# Reading a Minibinder's Interface with Acylphosphatase

The surface of acylphosphatase covered by this 77-residue minibinder consisted mainly of a glycine-rich loop and the arginine-rich helix that follows it. All structures and binding changes described here were predicted by computation, and none was observed in an experiment.

Target sequence: MAEQPLARLHGIVSGRVQGVGFRMFVRARARSLGLSGWVRNQEDGRSVELVAEGPRDRLDRLRALCAMGPPGALVDDVEWEWQEPTRALMSFEIRR

Starting binder sequence: MDFEDWEKMSREDKEMLLLFLMGPDEKTKKELKNMSEEELREEFAEAQEDFSSPLGQKQLKEEAKAAIAMRKLLKKQ

Predicted complex (target, then binder):
Amino acid sequence: MAEQPLARLHGIVSGRVQGVGFRMFVRARARSLGLSGWVRNQEDGRSVELVAEGPRDRLDRLRALCAMGPPGALVDDVEWEWQEPTRALMSFEIRR
Amino acid sequence: MDFEDWEKMSREDKEMLLLFLMGPDEKTKKELKNMSEEELREEFAEAQEDFSSPLGQKQLKEEAKAAIAMRKLLKKQ
């Protein structure tokens, strides 16, 4: 199977997604997929922002997982943007 | 669930709880087995913050009960 090119995905996930284990869920899944990046709670109390870099097919898998979320989450909306990869991200971390 | 409750758990129960919270897969299970007690505690500290809502704390408590129950089941095997 041909290697997918490096890509960067920026996302905002909104709903009941803070304080319900969303950031740990994202970090674990991204690390398992070999992706680098970060995830953080937004100050609005209603959304989580993430950035991930890696192969496009693995980023697509992360997107699907984020739309589902962990058991305590209720995802109302997801906004995704493909961006130019920075190649500066080393691992996947929770920020803020 | 607080740090007092965490400290009373066996190492194996701590690992099982974190595995449930992070999503059970073999890579995560291996990583947890190789962590120091301090590293496990740091992961739980992240969980405390990430499950900070009242619903989140209820979820965390339920996950701890499930982890202990699963551990008891596997111990019989």

At the outset, binder Asp50 lay where the target's loop turns into the helix. It hydrogen-bonded to the backbone from Val20 through Met24 and formed a salt bridge with Arg23. Binder Phe51 and Ser53 lined the loop, while Met22 and Ala47 rested against target Met24. Farther along, binder Glu43 paired with target Arg27, and Lys27 reached the backbone of target Arg31.

Each mutant was built from the working design, meaning the best binder so far, and compared with it. All substitutions were in the binder.

## The target's loop and the start of its helix

The first mutant combined methionine 22 to isoleucine, lysine 27 to asparagine, aspartate 50 to tryptophan and leucine 55 to serine. It was predicted to hold the target far more loosely than the working design, and no reliable binding arrangement emerged. Tryptophan cannot reproduce a carboxylate's bonds to the target backbone and Arg23, but the other substitutions also altered contacting residues and may have contributed.

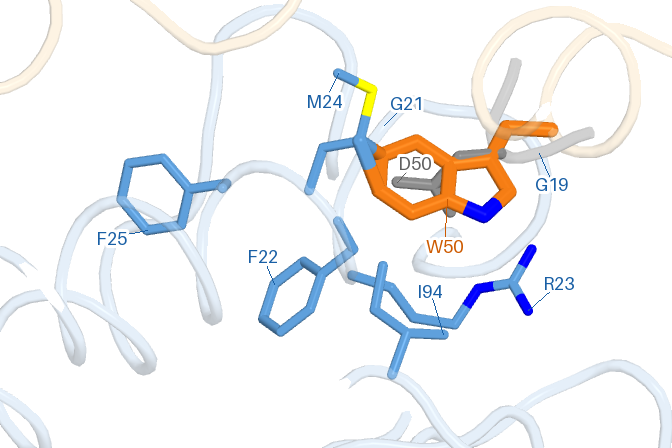
Aspartate 50 to tryptophan near target Gly21, Arg23 and Met24, with the old side chain gray, the new one orange and target residues blue. Here and below, any dashes link polar atoms that lie close in one sampled model; only those that persist from model to model count as bonds in the text.

With glutamate 49 to aspartate, predicted binding was judged equivalent, so the working design stayed. Glu49 had only grazed target Arg23, whereas the shorter acid made a salt bridge and a backbone hydrogen bond with it. Binder Leu55 meanwhile left target Arg16, perhaps offsetting the gain.

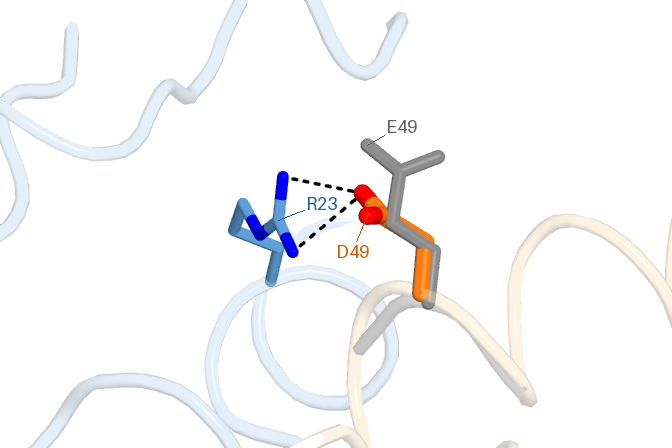
Glutamate 49 to aspartate beside target Arg23.

Methionine 22 to arginine, glutamate 49 to aspartate, phenylalanine 51 to arginine and serine 53 to tyrosine together gave a much weaker predicted hit. The complex could not be modelled with confidence. Since Asp49 had been tolerated alone, suspicion fell on the others, which replaced hydrophobic contacts with positive charges near an already positive surface and added bulk against target Gly19.

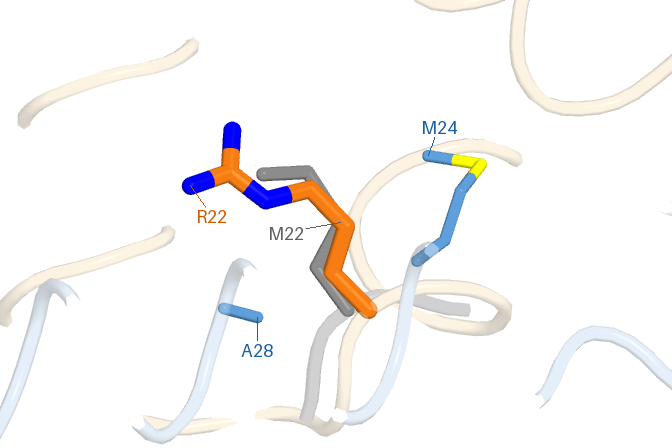
Methionine 22 to arginine near target Met24 and Ala28.

## The borders of the interface

After aspartate 25 to asparagine, computed affinity seemed unchanged, and the substitution was not kept. Both side chains merely brushed target Ser32, suggesting that the negative charge did little there.

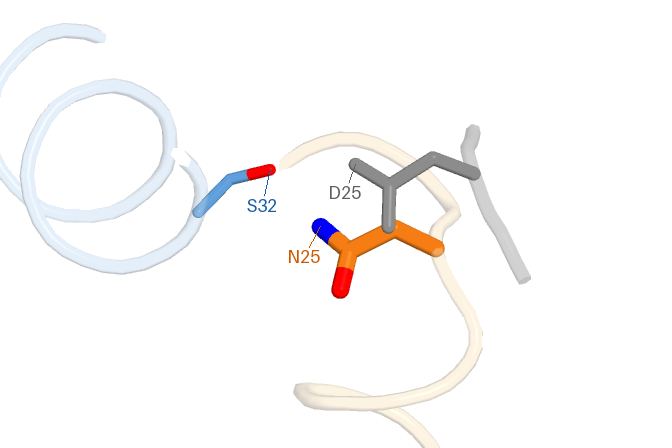
Aspartate 25 to asparagine beside target Ser32.

Changing serine 52 to valine loosened the binder's predicted hold. Either residue only skimmed target Gly19, though the distant hydrogen bond from binder Lys27 to target Arg31 disappeared. Branched valine may have suited this binder loop poorly, but the local contacts offered no explanation.

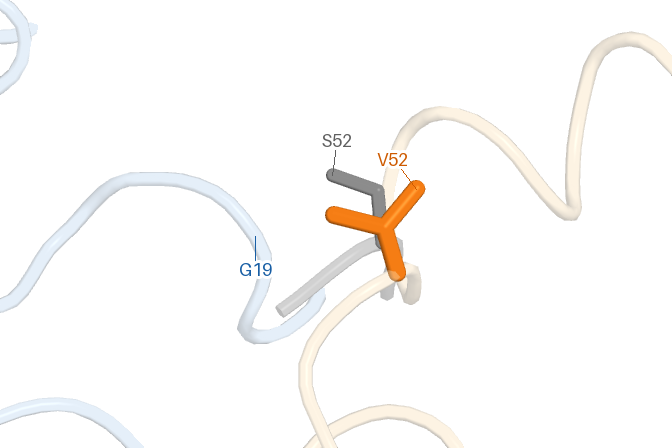
Serine 52 to valine beside target Gly19.

## Around target Met24 and Arg27

The alanine 47 to isoleucine mutant was judged worse in predicted binding. Isoleucine leaned on target Met24 just as alanine had, and binder Lys27 again lost its bond to target Arg31. The larger side chain probably nudged the partners out of alignment without finding more surface to cover.

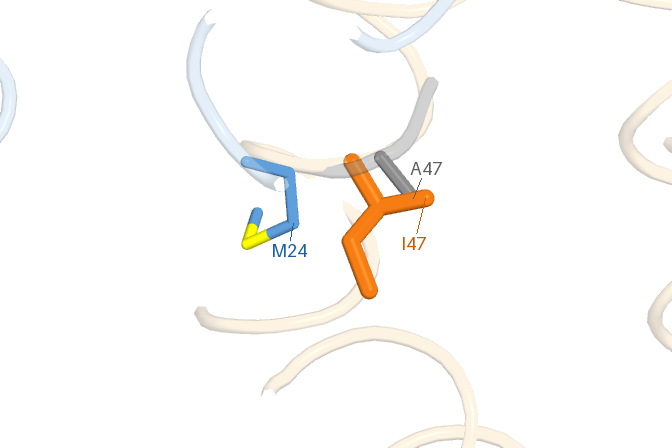
Alanine 47 to isoleucine against target Met24.

A mutant carrying methionine 22 to alanine, glutamate 43 to tyrosine, alanine 47 to valine and aspartate 50 to asparagine was a weaker predicted hit. Ala22 gave up its contacts with target Met24 and Arg29, while Tyr43 and Val47 lay against Met24. Neutral Asn50 retained its main-chain bonds but lost the salt bridge to target Arg23 and the side-chain bonds to the Phe22 and Arg23 backbone. Binder Glu46 took over the pairing with target Arg27, evidently without making up for the losses.

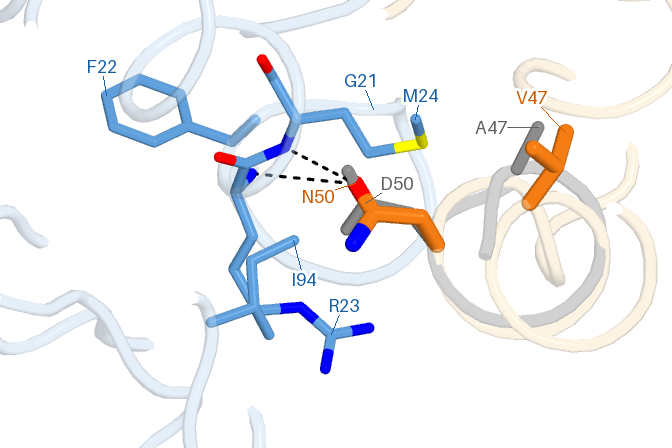
Aspartate 50 to asparagine and alanine 47 to valine near target Phe22, Arg23 and Met24.

With aspartate 25 to glutamate, glutamate 43 to isoleucine, aspartate 50 to glutamate and phenylalanine 51 to histidine, modelled affinity appeared lower. Glu25 gained a hydrogen bond to target Ser32, His51 stayed on the loop, and Glu46 replaced residue 43 as the partner of target Arg27. Glu50 kept the salt bridge to target Arg23, but its longer side chain no longer bonded to the backbone. That hinted that reach mattered as well as charge, although the substitution was not isolated.

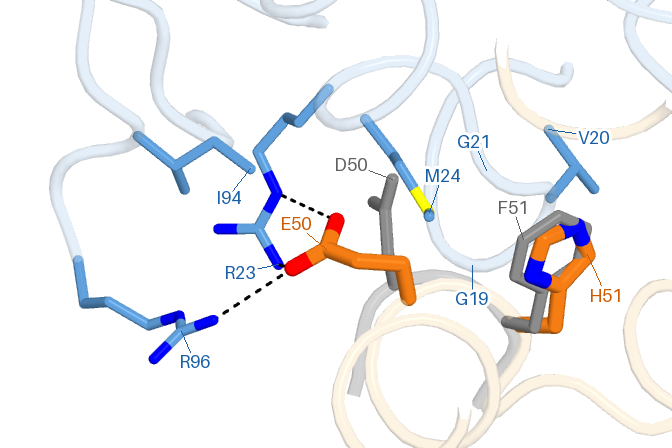
Aspartate 50 to glutamate and phenylalanine 51 to histidine near target Val20, Gly21 and Arg23.

After glutamate 43 to asparagine, the binder was expected to hold about as tightly as the working design, which was retained. The salt bridge to target Arg27 became a hydrogen bond, and binder Glu46 supplied a replacement bridge. A neighbouring acid could apparently cover for the missing charge.

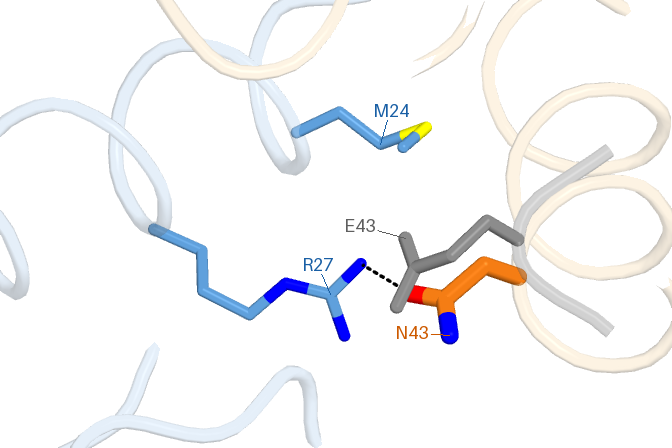
Glutamate 43 to asparagine near target Met24 and Arg27.

For alanine 47 to glutamate, predicted binding was judged far worse, with no dependable model of the complex. Alanine's methyl group had sat against target Met24. A long, charged side chain probably fitted that close, nonpolar spot badly, even with target Arg27 nearby.

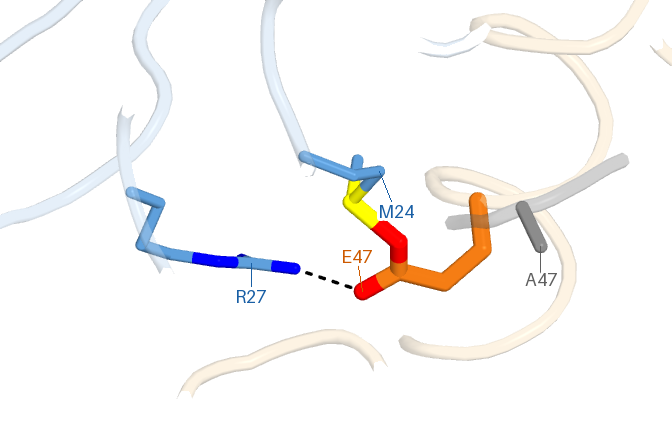
Alanine 47 to glutamate near target Met24 and Arg27.

Glutamate 43 to leucine, glutamate 46 to threonine, alanine 47 to lysine and glutamate 49 to glycine made a far weaker predicted hit, whose placement was uncertain. The mutant removed the acids facing target Arg23 and Arg27 and put a long, positive side chain by Met24. Either change could have been costly, and glycine may also have destabilized the binder's helix.

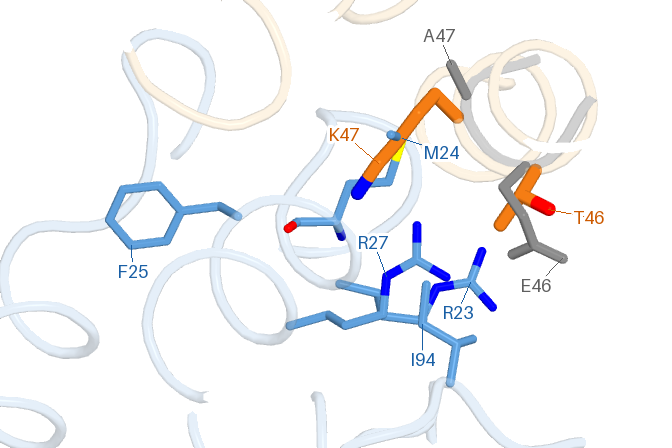
Glutamate 46 to threonine and alanine 47 to lysine, overlaid on the working design's pose near target Arg23, Met24 and Arg27.

## Facing target Arg23 and Arg96

Another mutant joined tryptophan 6 to phenylalanine, aspartate 25 to methionine, asparagine 34 to lysine and glutamate 49 to aspartate. Its computed affinity appeared higher, and it became the working design with all four substitutions. Met25 settled against target Ala28, giving a nonpolar contact where aspartate had hardly touched. Asp49 hydrogen-bonded to target Arg23 and bridged both Arg23 and Arg96, although Asp50 lost its bond to the target's Phe22 backbone. Residues 6 and 34 made no lasting contact. Because Asp49 alone had been neutral, the gain presumably needed at least one of the others.

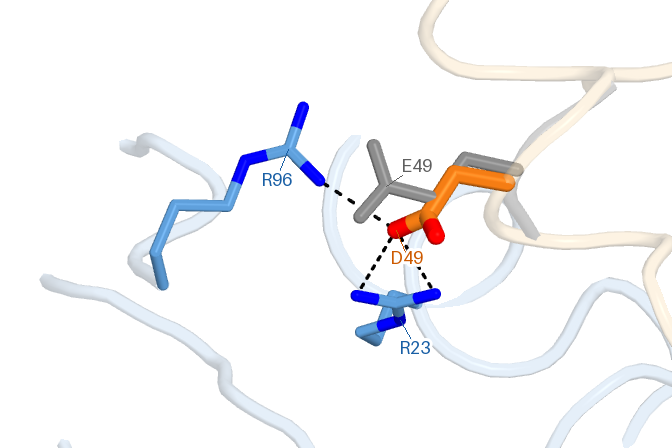
Glutamate 49 to aspartate with target Arg23 and Arg96.

After glutamate 43 to lysine, glutamate 46 to tyrosine, aspartate 49 to glutamate and leucine 55 to valine, the predicted hold was much looser than that of the new working design. Lys43 lost target Arg27, Tyr46 traded a salt bridge with target Arg96 for packing on Met24, and Glu49 kept Arg96 but released Arg23. Val55 touched more of the target, yet binder Met22 and Met25 lost their contacts with its helix. Added packing apparently could not replace these interactions.

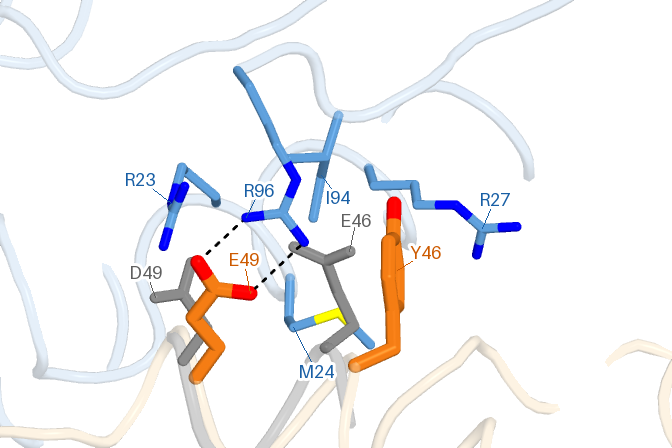
Glutamate 46 to tyrosine and aspartate 49 to glutamate near target Arg23, Met24, Ile94 and Arg96.

The mutant with glutamate 7 to aspartate, methionine 25 to glycine, aspartate 49 to glutamate and glutamine 59 to leucine was judged a worse binder in the prediction. Gly25 had no side chain to lay on target Ala28, Glu49 again let go of target Arg23, and binder Met22 lost its bond to target Arg29. Residue 7 stayed off the interface and residue 59 remained marginal, so positions 25 and 49 were the likelier causes.

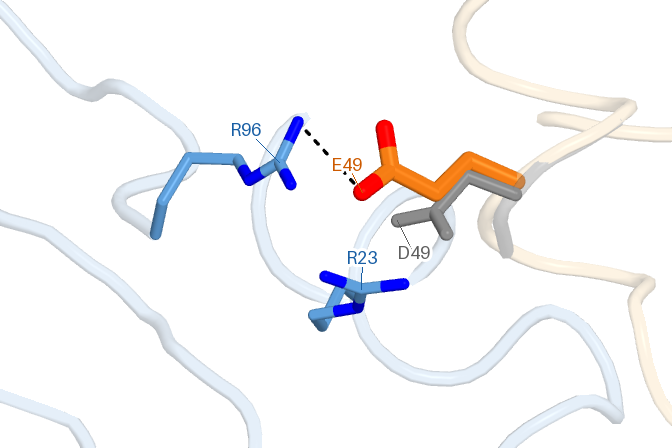
Aspartate 49 to glutamate with target Arg23 and Arg96.

Lysine 27 to glutamine, glutamate 43 to aspartate, aspartate 49 to tryptophan and phenylalanine 51 to serine yielded a much weaker predicted hit, with no trustworthy pose. Tryptophan could not supply the charge that had paired with target Arg23 and Arg96, and serine offered little to cover target Val20 and Gly21. The individual costs could not be separated.

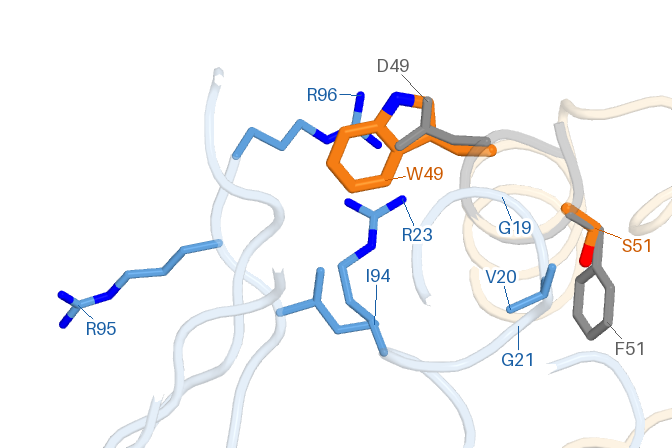
Aspartate 49 to tryptophan and phenylalanine 51 to serine near target Val20, Gly21, Arg23 and Arg96.

With glutamate 43 to lysine, glutamate 46 to arginine, aspartate 49 to asparagine and serine 52 to threonine, computed affinity seemed far lower, and the binder found no convincing position. The replaced acids had paired with target Arg27, Arg96 and Arg23. Making that face positive plausibly turned attraction into repulsion.

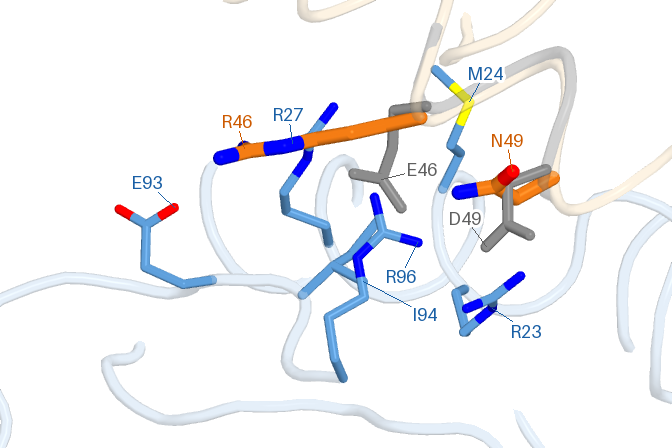
Glutamate 46 to arginine and aspartate 49 to asparagine, overlaid on the working design's pose near target Arg23, Arg27 and Arg96.

## The binder's helices and the target surface beside them

After threonine 28 to valine, the binder was predicted to grip less tightly. The substitution exchanged a hydroxyl for a methyl group, and both residues only brushed target Ala28. The contacts did not account for the decline.

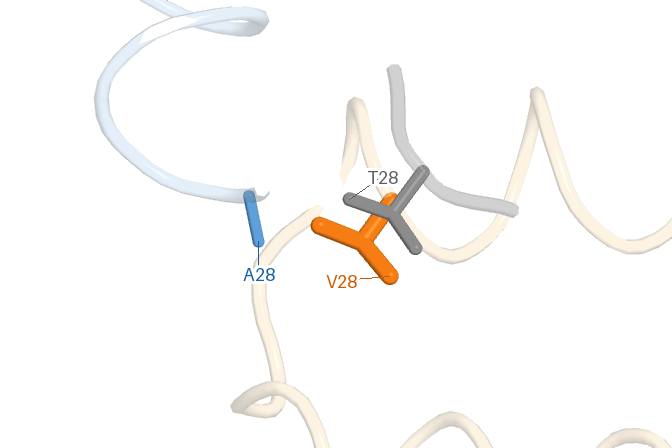
Threonine 28 to valine beside target Ala28.

Glutamate 31 to histidine, glutamate 46 to arginine, aspartate 50 to glutamate and phenylalanine 51 to leucine were together judged far worse for predicted binding. No reliable complex was obtained. Residue 31 had been clear of the target, but Arg46 reversed a charge facing target Arg96, and the other substitutions may have disturbed the close fit along the target's loop.

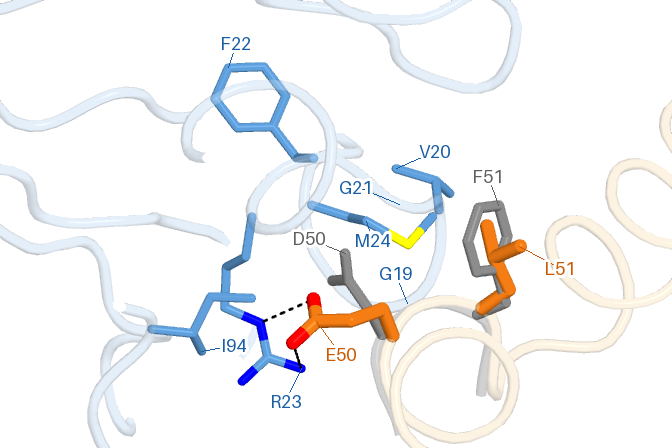
Aspartate 50 to glutamate and phenylalanine 51 to leucine near target Val20, Gly21 and Arg23.

Glutamate 63 to alanine gave a stronger predicted hit and was carried into the working design. Neither residue touched the target steadily, so the contacts left the gain unexplained. Alanine favors helices and might have steadied the binder's fifth helix.

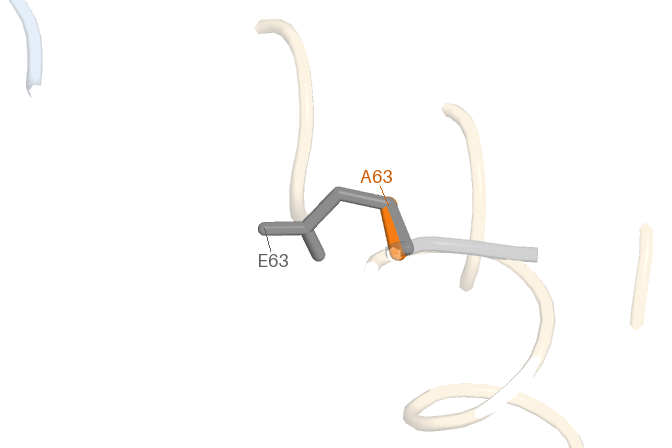
Glutamate 63 to alanine, with no target residue close enough to be drawn.

## What this surface asked of a binder

That mutant was the best design overall, with a confidently modelled interface and predicted binding far better than at the start. It carried tryptophan 6 to phenylalanine, aspartate 25 to methionine, asparagine 34 to lysine, glutamate 49 to aspartate and glutamate 63 to alanine.

Final binder sequence: MDFEDFEKMSREDKEMLLLFLMGPMEKTKKELKKMSEEELREEFAEAQDDFSSPLGQKQLKEAAKAAIAMRKLLKKQ

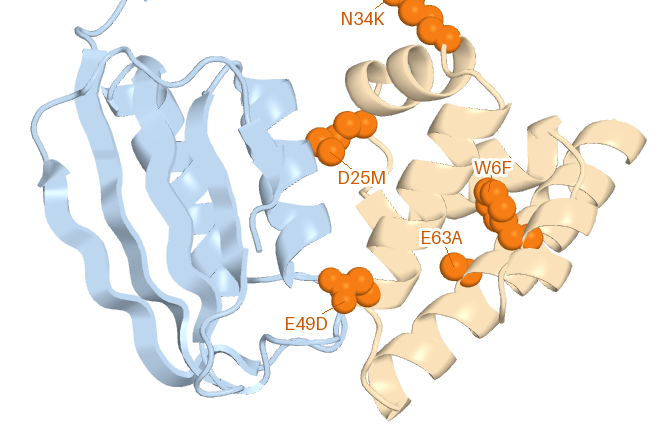
The whole final complex, with the target pale blue, the binder pale orange and side chains differing from the start as orange spheres.

The predictions favored an acidic binder face against the target's arginines. Asp50 appeared central, with a short carboxylate that engaged both Arg23 and the backbone at the start of the target's helix. Asp49 reinforced it, though it brought no gain alone, and Glu43 or Glu46 could pair with target Arg27.

Around these charges, the favored design kept a small alanine at 47 and methionine at 22 against target Met24, with Met25 on target Ala28 and Lys27 reaching the Arg31 backbone. Phe51 and Ser53 followed the target's glycine-rich loop. Several of these positions were changed only in combination, so their individual importance remained an inference.

The predictions argued against larger or charged side chains at binder position 47, and against valine at 28 or 52. They also disfavored combinations that replaced Asp50 or Phe51, stripped the acids from the binding face, or set positive charges opposite the target's arginines.